# Fitting an Antibody to a CheY-like Receiver Domain

An arginine projected from a helix at the center of this binding site, where loops from both antibody chains met around it. It belonged to the target, a CheY chemotaxis protein or CheY-like receiver domain from Mucilaginibacter.

Target sequence: MDKINILVIDDNPIEHTIMQRMFDKFQLFPKASHSLDARLSMDIFEQHYSTLDLIPDVVFLDLNMPDFSGWNFLESFENVYKKIKKPVDIYILTSSIDNKDKRLPDQYPFVKACITKPIKMDTLLNLHSLYHSSKAAS

Starting antibody Fv: VH: QVQLQQWGAGLLKPSETLSLTCAVYGGSFSGSLWSWIRQPPGKGLEWIGEIIDGEITFYNPSLKSRVTMSVDTSKNQFSLKVSSVTAADTAVYFCARLSTGPGPSFVWGKGTTVTVSS VL: QSVLTQPPSASGTPGQRVSISCSGSSSLSSNRFVWWYQQLPGTAPKLLIFTANVRPSGVPDRFSGSKSGTSASLAISGLRSEDEADYYCAALVPSDGTFVFGTGTKVTVL

Here is the predicted structure of the unmutated complex.
């Protein structure tokens, strides 16, 4: 049974639609959730970090969002990450990867990769395989 | 800025193949979701299918055996074929584009009226 | 197959509030998006609402959306004669990621 909790954070509803269509077509990540507002997502983590069912295992995070950006999210998450009693992996989704974005995995231990939008189906299938192998062993 | 222009044969006999083309001006296929939708006279909208980023296709299951969509990226064109048409395929056919990139994200063509004689 | 059911018609007088329901099964569950389209006579549809409550630029704030459980609703407050149109909800089908439109609602301004 697929129990991996995915959270997609992007202010563009079209990106959420595209990702959910891929999840549905290939029957991936049935517990996927979607947020249009990174600040609201961060507030939930800060208030509920000890309730692990409310915390995602994997986050797909857009960088370019108004008011509270993906960079702001990463800075705030660094403080919360230490309090969460399970692994949380963040994958950056961005329209273009520049040099500073390539450094994010080095800067934050919870950032696993930067991925250019749109995410490819092979990448999704590989991630799904990775977490189901890992989750099954726990 | 982004505009869609549609064309194709508007009058068909039963059993023929409907062929429609939609061209985009002022945008690209990359980062785009392309759809065909139809509306029979006096009826609601029916989604036919779409291509995401030119690679992943989705078809309405009730139409899948008769429908083919194709892309010509060199011409920025998106095409629909519906085989073995009947009077039930009489409708206005719309193409639509959703883009994930900067700029206008949601555009519909003006529609093409297709009539299949009974 | 998923079906999004809407009332076939709704009406009101100028200035009134009209609500249009959209009922589905898993297509409208809590983690799903709903879209609302307006279609004026003889024209292509126009997007009014993303994701239950987000309006594209140029859409008046008297159009609002909500979603609860397996139902969604479009509300038109301060009804005007130019709101006379057909309205469609839309959502994804969870079993295969395909798209479905609701049955449509004709709004008449009396």
């Amino acid at each position: 049974m697929d129990k991996i909790n995915i959270l997609v954070i992007d202010d563009n509803p079209i990106e959420h639609t595209i990702m959910q269509r891929m999840f549905d077509k290939f029957q991936l990540f049935p517990k996927a959730s979607h947020s249009l507002d990174a600040r609201l997502s961060m507030d939930i983590f800060e208030q509920h970090y000890s309730t692990l069912d409310l915390i995602p295992d994997v986050v797909f995070l857009d960088l370019n969002m108004p008011d509270f950006s993906g960079w702001n999210f990463l800075e705030s998450f660094e403080n919360v990450y230490k309090k969460i009693k399970k692994p949380v992996d963040i994958y950056i989704l961005t329209s273009s990867i520049d040099n500073k974005d390539k450094r994010l995995p080095d800067q934050y231990p919870f950032v696993k990769a930067c991925i250019t939008k749109p995410i490819k189906m092979d990448t999704l299938l590989n991630l799904h395989s990775l977490y189901h192998s890992s989750k099954a062993a726990s | 800025q982004v505009q869609l222009q549609q064309w194709g044969a508007g009058l068909l006999k039963p059993s023929e193949t409907l062929s429609l083309t939609c061209a985009v001006y002022g945008g690209s296929f990359s980062g785009s979701l392309w759809s065909w939708i139809r509306q029979p006279p006096g009826k609601g909208l029916e989604w036919i299918g779409e291509i995401i980023d030119g690679e992943i296709t989705f078809y309405n299951p009730s139409l899948k055996s008769r429908v083919t969509m194709s892309v010509d990226t060199s011409k920025n064109q998106f095409s629909l074929k519906v085989s073995s048409v009947t009077a039930a395929d009489t409708a206005v056919y719309f193409c639509a584009r959703l883009s994930t990139g900067p700029g206008p994200s949601f555009v519909w063509g003006k529609g093409t009226t297709v009539t299949v004689s009974s | 197959q998923s079906v999004l059911t809407q009332p076939p018609s709704a009406s009101g007088t100028p200035g009134q509030r009209v609500s249009i329901s959209c009922s589905g099964s898993s297509s409208l569950s809590s983690n799903r998006f709903v879209w609302w389209y307006q279609q004026l006579p003889g024209t292509a549809p126009k997007l009014l609402i993303f994701t239950a409550n987000v309006r594209p630029s140029g859409v008046p704030d008297r159009f609002s959306g909500s979603k609860s459980g397996t139902s969604a609703s479009l509300a038109i407050s301060g009804l005007r004669s130019e709101d006379e149109a057909d309205y469609y909800c839309a959502a994804l089908v969870p079993s295969d990621g395909t798209f479905v439109f609701g049955t449509g609602t004709k709004v008449t301004v009396l």

All structures were computed, and the effect of each mutation was inferred from the predicted interface rather than measured. Residues are numbered sequentially along each chain, not by an antibody scheme. Antibody residues are labeled heavy or light, and all others belong to the target.

That arginine, R21, lay against heavy E50, I52 and F58 and light L92. Each round introduced mutations into the current lead, which at first was the starting design.

## The light loops and the surroundings of R21

Round 1 combined light S95N and light G97Y in CDR-L3, where the original backbones formed hydrogen bonds to Q27 and R21, respectively. Carrying both mutations, the binder was predicted to be about unchanged in binding relative to the current lead, which was kept. Light Y97 retained the R21 bond and rested against D24, while light N95 had no stable contact. The gain and loss may have canceled.

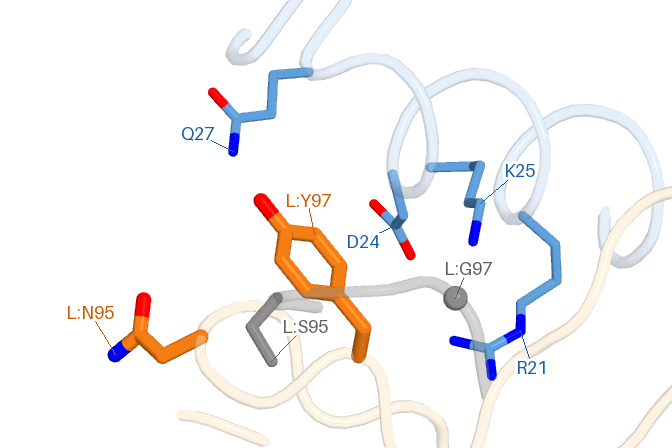
Light G97Y and S95N are shown near R21, D24, K25 and Q27, with old side chains gray, new ones orange and target residues blue. Only one of the repeated predictions is pictured each time, with dashes for its possible hydrogen bonds; the description keeps to bonds found in a majority of the models.

Round 2 paired heavy E50V with heavy T100S. The CDR-H2 glutamate had formed a salt bridge with R21, and the CDR-H3 threonine had touched I14 and hydrogen-bonded to E15. Placed in the current lead, the pair seemed highly unfavorable to predicted binding and was dropped. The variant could not be positioned reliably. Valine cannot balance an arginine's charge, a plausible cause, although the serine may have contributed.

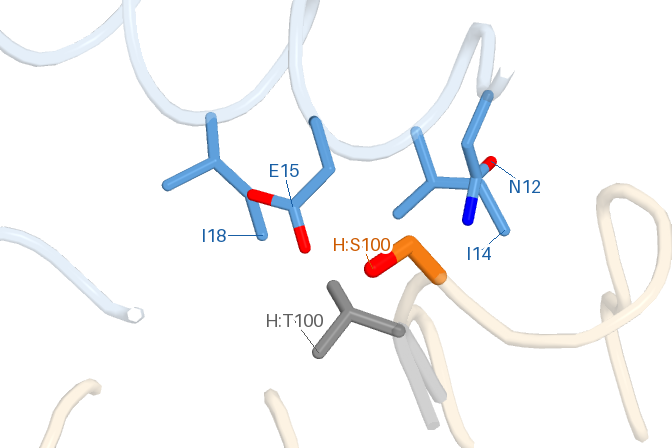
Heavy T100S is overlaid on the earlier pose beside N12, I14, E15 and I18.

Round 3 tested light R32K in CDR-L1, replacing an arginine that lay against Q20 and formed a salt bridge with D24. Against the target, the modelled variant performed on par with the current lead and was not adopted. The lysine only grazed H34, and light N31 lost its hydrogen bond to the backbone of target A32. These polar contacts were apparently dispensable.

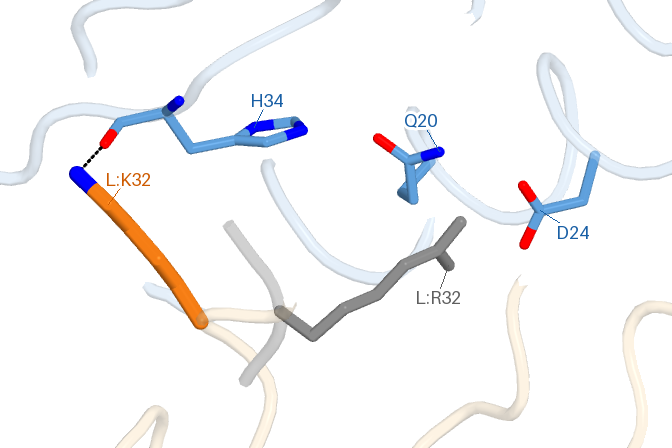
Light R32K is shown with Q20, D24 and H34.

Round 4 introduced light P94L in CDR-L3, where the proline's backbone had hydrogen-bonded to Q27. Incorporating leucine was predicted to reduce affinity, so the current lead stood. The Q27 bond disappeared, and leucine merely brushed D24. A hydrophobic side chain probably offered little compensation beside that acidic residue.

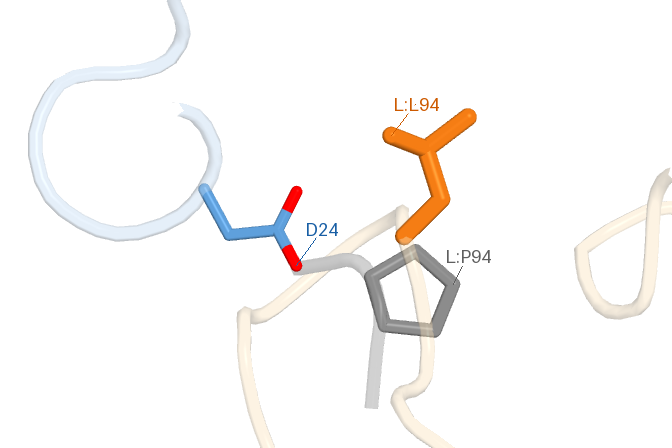
Light P94L is shown beside D24.

Round 5 joined heavy F58N to light N31D. The phenylalanine had packed against R21 and K25, and the light-chain asparagine had bonded to the backbone of target A32. Versus the current lead, this variant was predicted to be much the weaker binder and was discarded. No dependable pose emerged. An aromatic ring can cover the long side chains of arginine and lysine as asparagine cannot, but the effects of the two mutations were not separated.

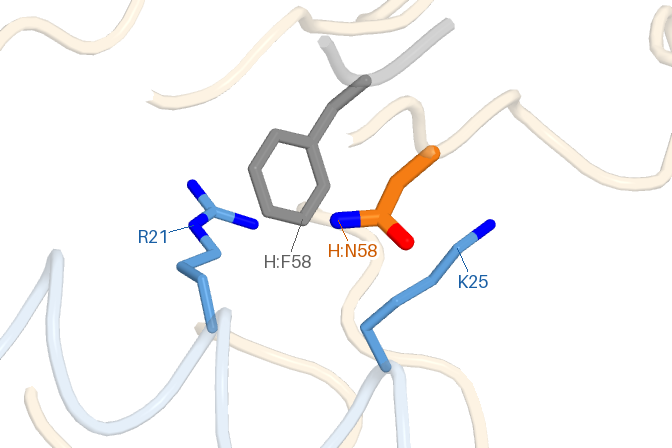
Heavy F58N is shown with R21 and K25.

Round 6 tried light S95L, at the serine whose backbone bonded to Q27. With leucine there, the binder was essentially unchanged in computed binding, and the current lead remained. Leucine made only glancing contact with Q27, and light N31 again lost its bond to target A32. Together with round 1, this suggested a tolerant position.

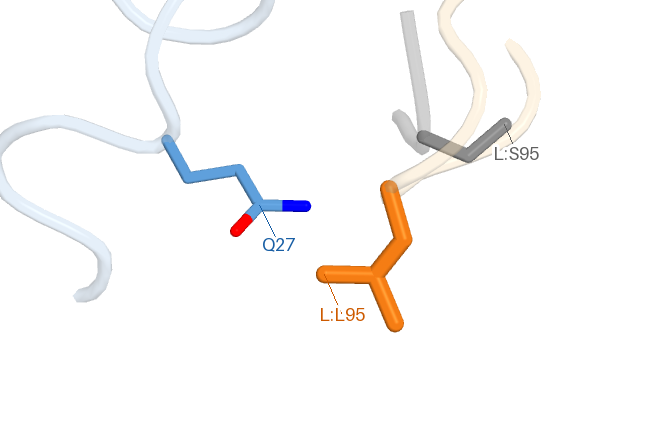
Light S95L is shown beside Q27.

## CDR-H2 and CDR-L3 around the central helix

Round 7 combined heavy I52D and heavy E55W. The isoleucine had rested on I18 and R21, while the glutamate had formed a salt bridge with K120. In the current lead, these mutations appeared strongly unfavorable to modelled binding and were rejected. The binding geometry became uncertain. Placing a charge beside hydrophobic I18, removing the partner of K120, or both could have been responsible.

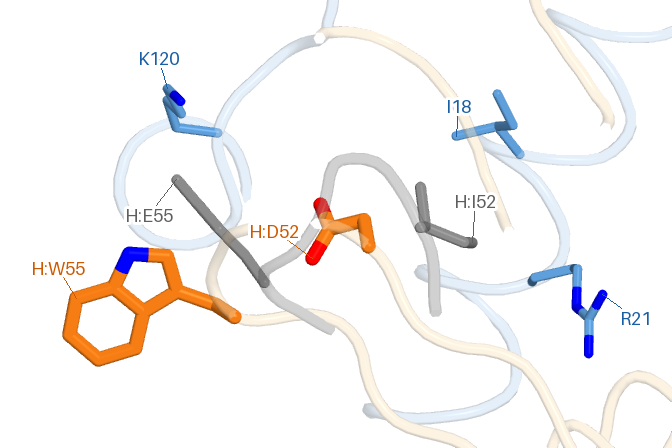
Heavy I52D and E55W are overlaid on the earlier pose near I18, R21 and K120.

Round 8 coupled heavy E50V with light P94T, altering the salt-bridge partner of R21 and a backbone partner of Q27. The variant performed far worse against the target in prediction than the current lead, which stayed. Again there was no reliable pose. Both variants containing heavy V50 had fared badly, which pointed toward the lost salt bridge, although valine was never tested alone.

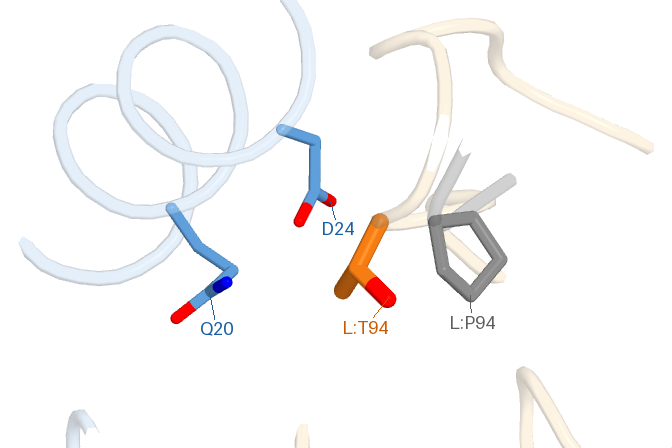
Light P94T is overlaid on the earlier pose near Q20 and D24.

Round 9 tested light P94R, replacing the same proline that bonded to Q27. Incorporating arginine was predicted to boost affinity, and the variant became the current lead. Light R94 only skimmed D24 and P30, while heavy F58 gained contact with D24. Light R32 lost its D24 salt bridge, and light N31 its bond to target A32. A positive charge may have suited the surroundings of D24 better than proline or leucine, but these contacts did not clearly explain the gain.

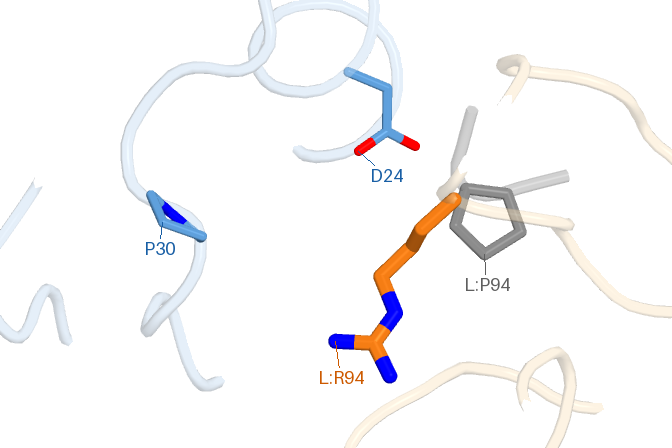
Light P94R is shown with D24 and P30.

## The flanking phenylalanines and their neighbors

Round 10 introduced heavy F58L, whose original ring now touched R21, D24 and K25. Versus the current lead, the leucine variant was expected to be a far weaker binder and was set aside. It could not be placed on the target with confidence. This single mutation suggested that hydrophobicity was insufficient, and that the site favored a broad aromatic face against its basic side chains.

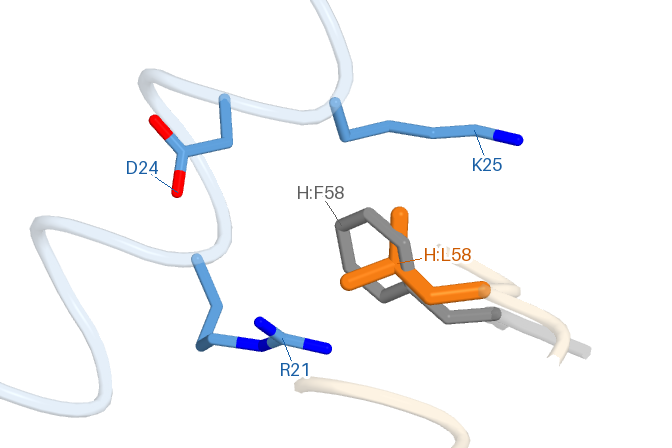
Heavy F58L is shown with R21, D24 and K25.

Round 11 paired heavy F58P, removing the same ring, with light T98I, at a residue in faint contact with R21. Carrying the pair, the binder was severely impaired in predicted binding, and the current lead was retained. Light I98 still only grazed R21, and heavy P58 made no lasting contact. Heavy I56 lost M22, K25 and M121, while heavy I52 and D53 gained M22 and the latter bonded to the M121 backbone. Proline may have both removed a packing surface and shifted CDR-H2.

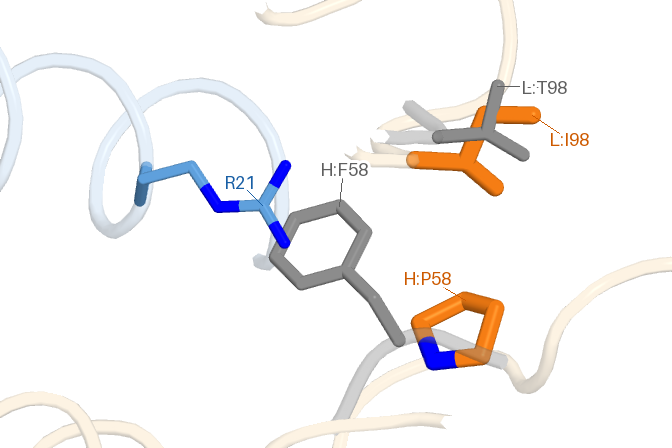
Heavy F58P and light T98I are shown near R21, with the old binder overlaid on the new pose.

Round 12 combined heavy S32D in CDR-H1 with light F33S in CDR-L1. The serine had scarcely reached I18, whereas the phenylalanine had covered H16, T17, Q20 and H34. The combination seemed very unfavorable to the current lead's computed binding and was not kept. Heavy D32 remained marginal, and light S33 had no persistent contact. Heavy D53 gained a salt bridge with K120, and heavy F58 lost D24. Loss of the ring was the likelier cause, though the added charge could not be excluded.

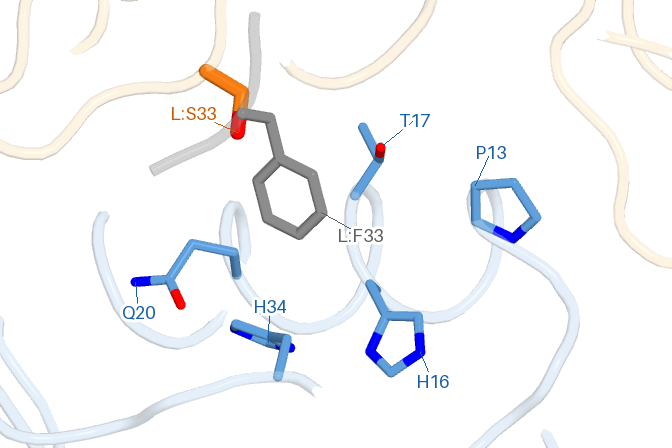
Light F33S is shown with P13, H16, T17, Q20 and H34.

Round 13 introduced heavy E50Y and heavy T57Y, at the salt bridge to R21 and a backbone hydrogen bond to K25, respectively. Against the target, the modelled variant performed far worse than the current lead and was abandoned. It yielded no trustworthy pose. The result again fitted a need for negative charge opposite R21, although either bulky tyrosine might also have crowded the interface.

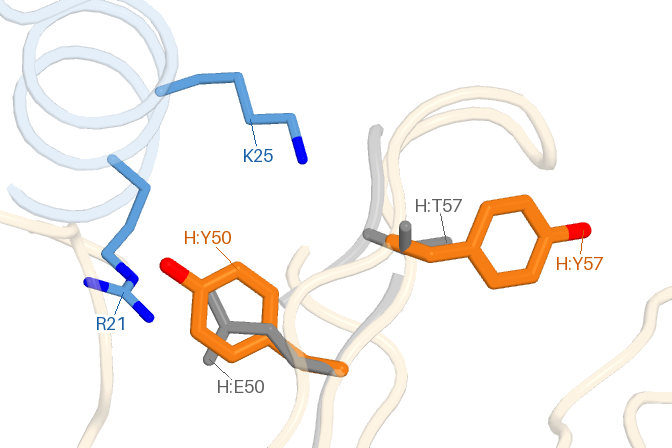
Heavy E50Y and T57Y are overlaid on the earlier pose beside R21 and K25.

## Along the helix from P13 to K25

Round 14 tested light R94S, replacing the arginine that lightly touched D24 and P30. Incorporating serine was predicted to reduce affinity, so the current lead kept arginine. Serine barely reached D24, and light F33 lost Q20, although light R32 recovered its D24 salt bridge. The comparison supported a preference for a long, positive side chain at light position 94.

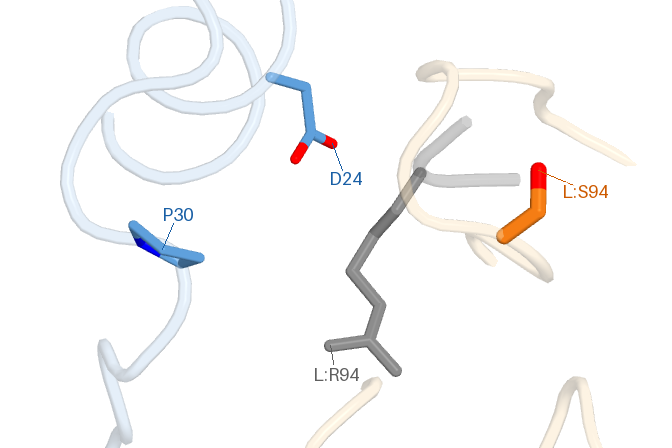
Light R94S is shown with D24 and P30.

Round 15 combined light L28N with light T51Y. The CDR-L1 leucine had made no regular target contact, and the CDR-L2 threonine had rested on P13. Versus the current lead, the variant was predicted to be the stronger binder, and it took over with both mutations. Light N28 remained out of steady contact, while light Y51 spanned P13, H16 and L36. The ring's greater reach probably helped, although neither mutation was isolated.

Elsewhere, heavy L33 and I52 gained packing with I18, and heavy E55 regained its K120 salt bridge. Heavy I52, F58 and T100 lost packing with R21, D24 and E15, respectively.

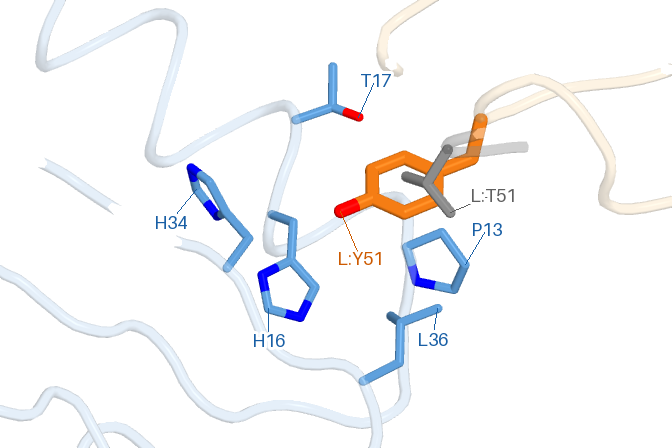
Light T51Y is shown with P13, H16, T17, H34 and L36.

Round 16 paired light L92A with light R94Y. The leucine had lain against Q20 and R21, and the arginine by now packed against Q20 and formed a salt bridge with D24. Carrying both mutations, the binder was impaired in predicted binding relative to the current lead, which stood. Light A92 kept only R21, light Y94 made a backbone hydrogen bond to Q27, and light F99 lost T17. Reduced packing and the missing charge pair could each have mattered.

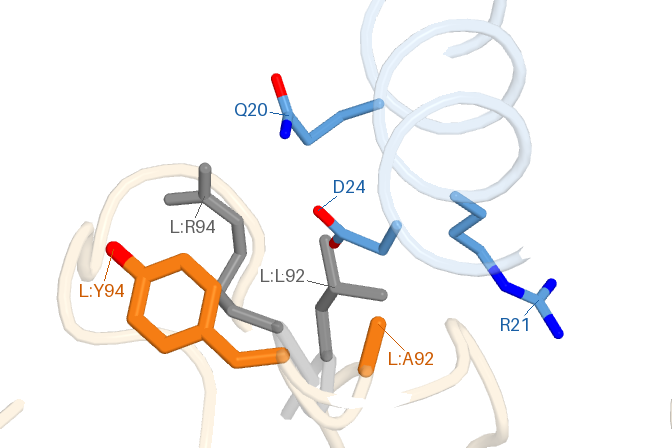
Light R94Y and L92A are shown with Q20, R21 and D24.

Round 17 combined heavy F58M and light R94S, replacing the ring on R21 and K25 and the arginine on Q20 and D24. Placed in the current lead, the pair appeared sharply unfavorable to modelled binding and was rejected. Methionine retained only K25, and serine had no stable contact. Heavy I52 traded I18 for R21 and M22, heavy I56 gained F26, heavy L33 lost I18, and the heavy E55 bridge to K120 broke. The decline exceeded that seen earlier for light R94S alone, suggesting that methionine substituted poorly for the ring.

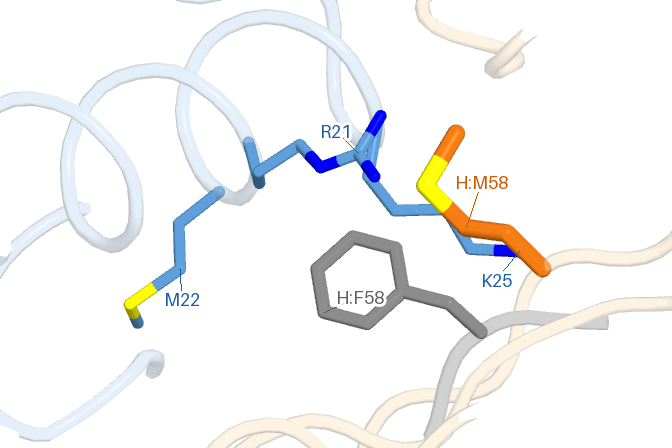
Heavy F58M is shown with R21, M22 and K25.

## The whole interface

The best design came from round 15 and carried light L28N, T51Y and P94R. It was predicted to bind far better than the starting antibody, with a confidently modelled interface.

Final sequence: VH: QVQLQQWGAGLLKPSETLSLTCAVYGGSFSGSLWSWIRQPPGKGLEWIGEIIDGEITFYNPSLKSRVTMSVDTSKNQFSLKVSSVTAADTAVYFCARLSTGPGPSFVWGKGTTVTVSS VL: QSVLTQPPSASGTPGQRVSISCSGSSSNSSNRFVWWYQQLPGTAPKLLIFYANVRPSGVPDRFSGSKSGTSASLAISGLRSEDEADYYCAALVRSDGTFVFGTGTKVTVL

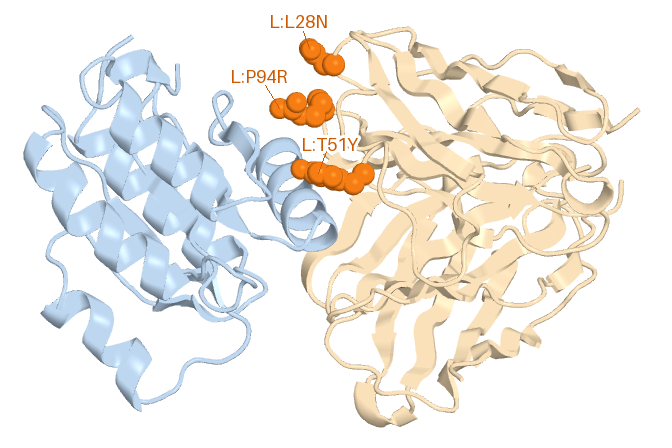
The whole final complex is shown with the target pale blue, the binder pale orange and side chains that differ from the start as orange spheres.

The predictions favored a binder that matched the charges on the target helix and covered its exposed face with rings. At the center, this meant an acid at heavy 50 opposite R21, phenylalanine at heavy 58 against R21 and K25, and arginine at light 94 near D24. Single mutations supported the latter two directly.

Paired mutations gave less certain support for aromatic residues at light 33 and 51 around H16, hydrophobic side chains at heavy 52 against I18 and light 92 against Q20 and R21, and an acid at heavy 55 facing K120. Light 32, 95 and 97 tolerated the substitutions tried. The predictions argued against replacing the interface phenylalanines with nonaromatic residues, removing the charged partners of R21 and D24 at heavy 50 and light 94, and possibly placing an acid beside I18.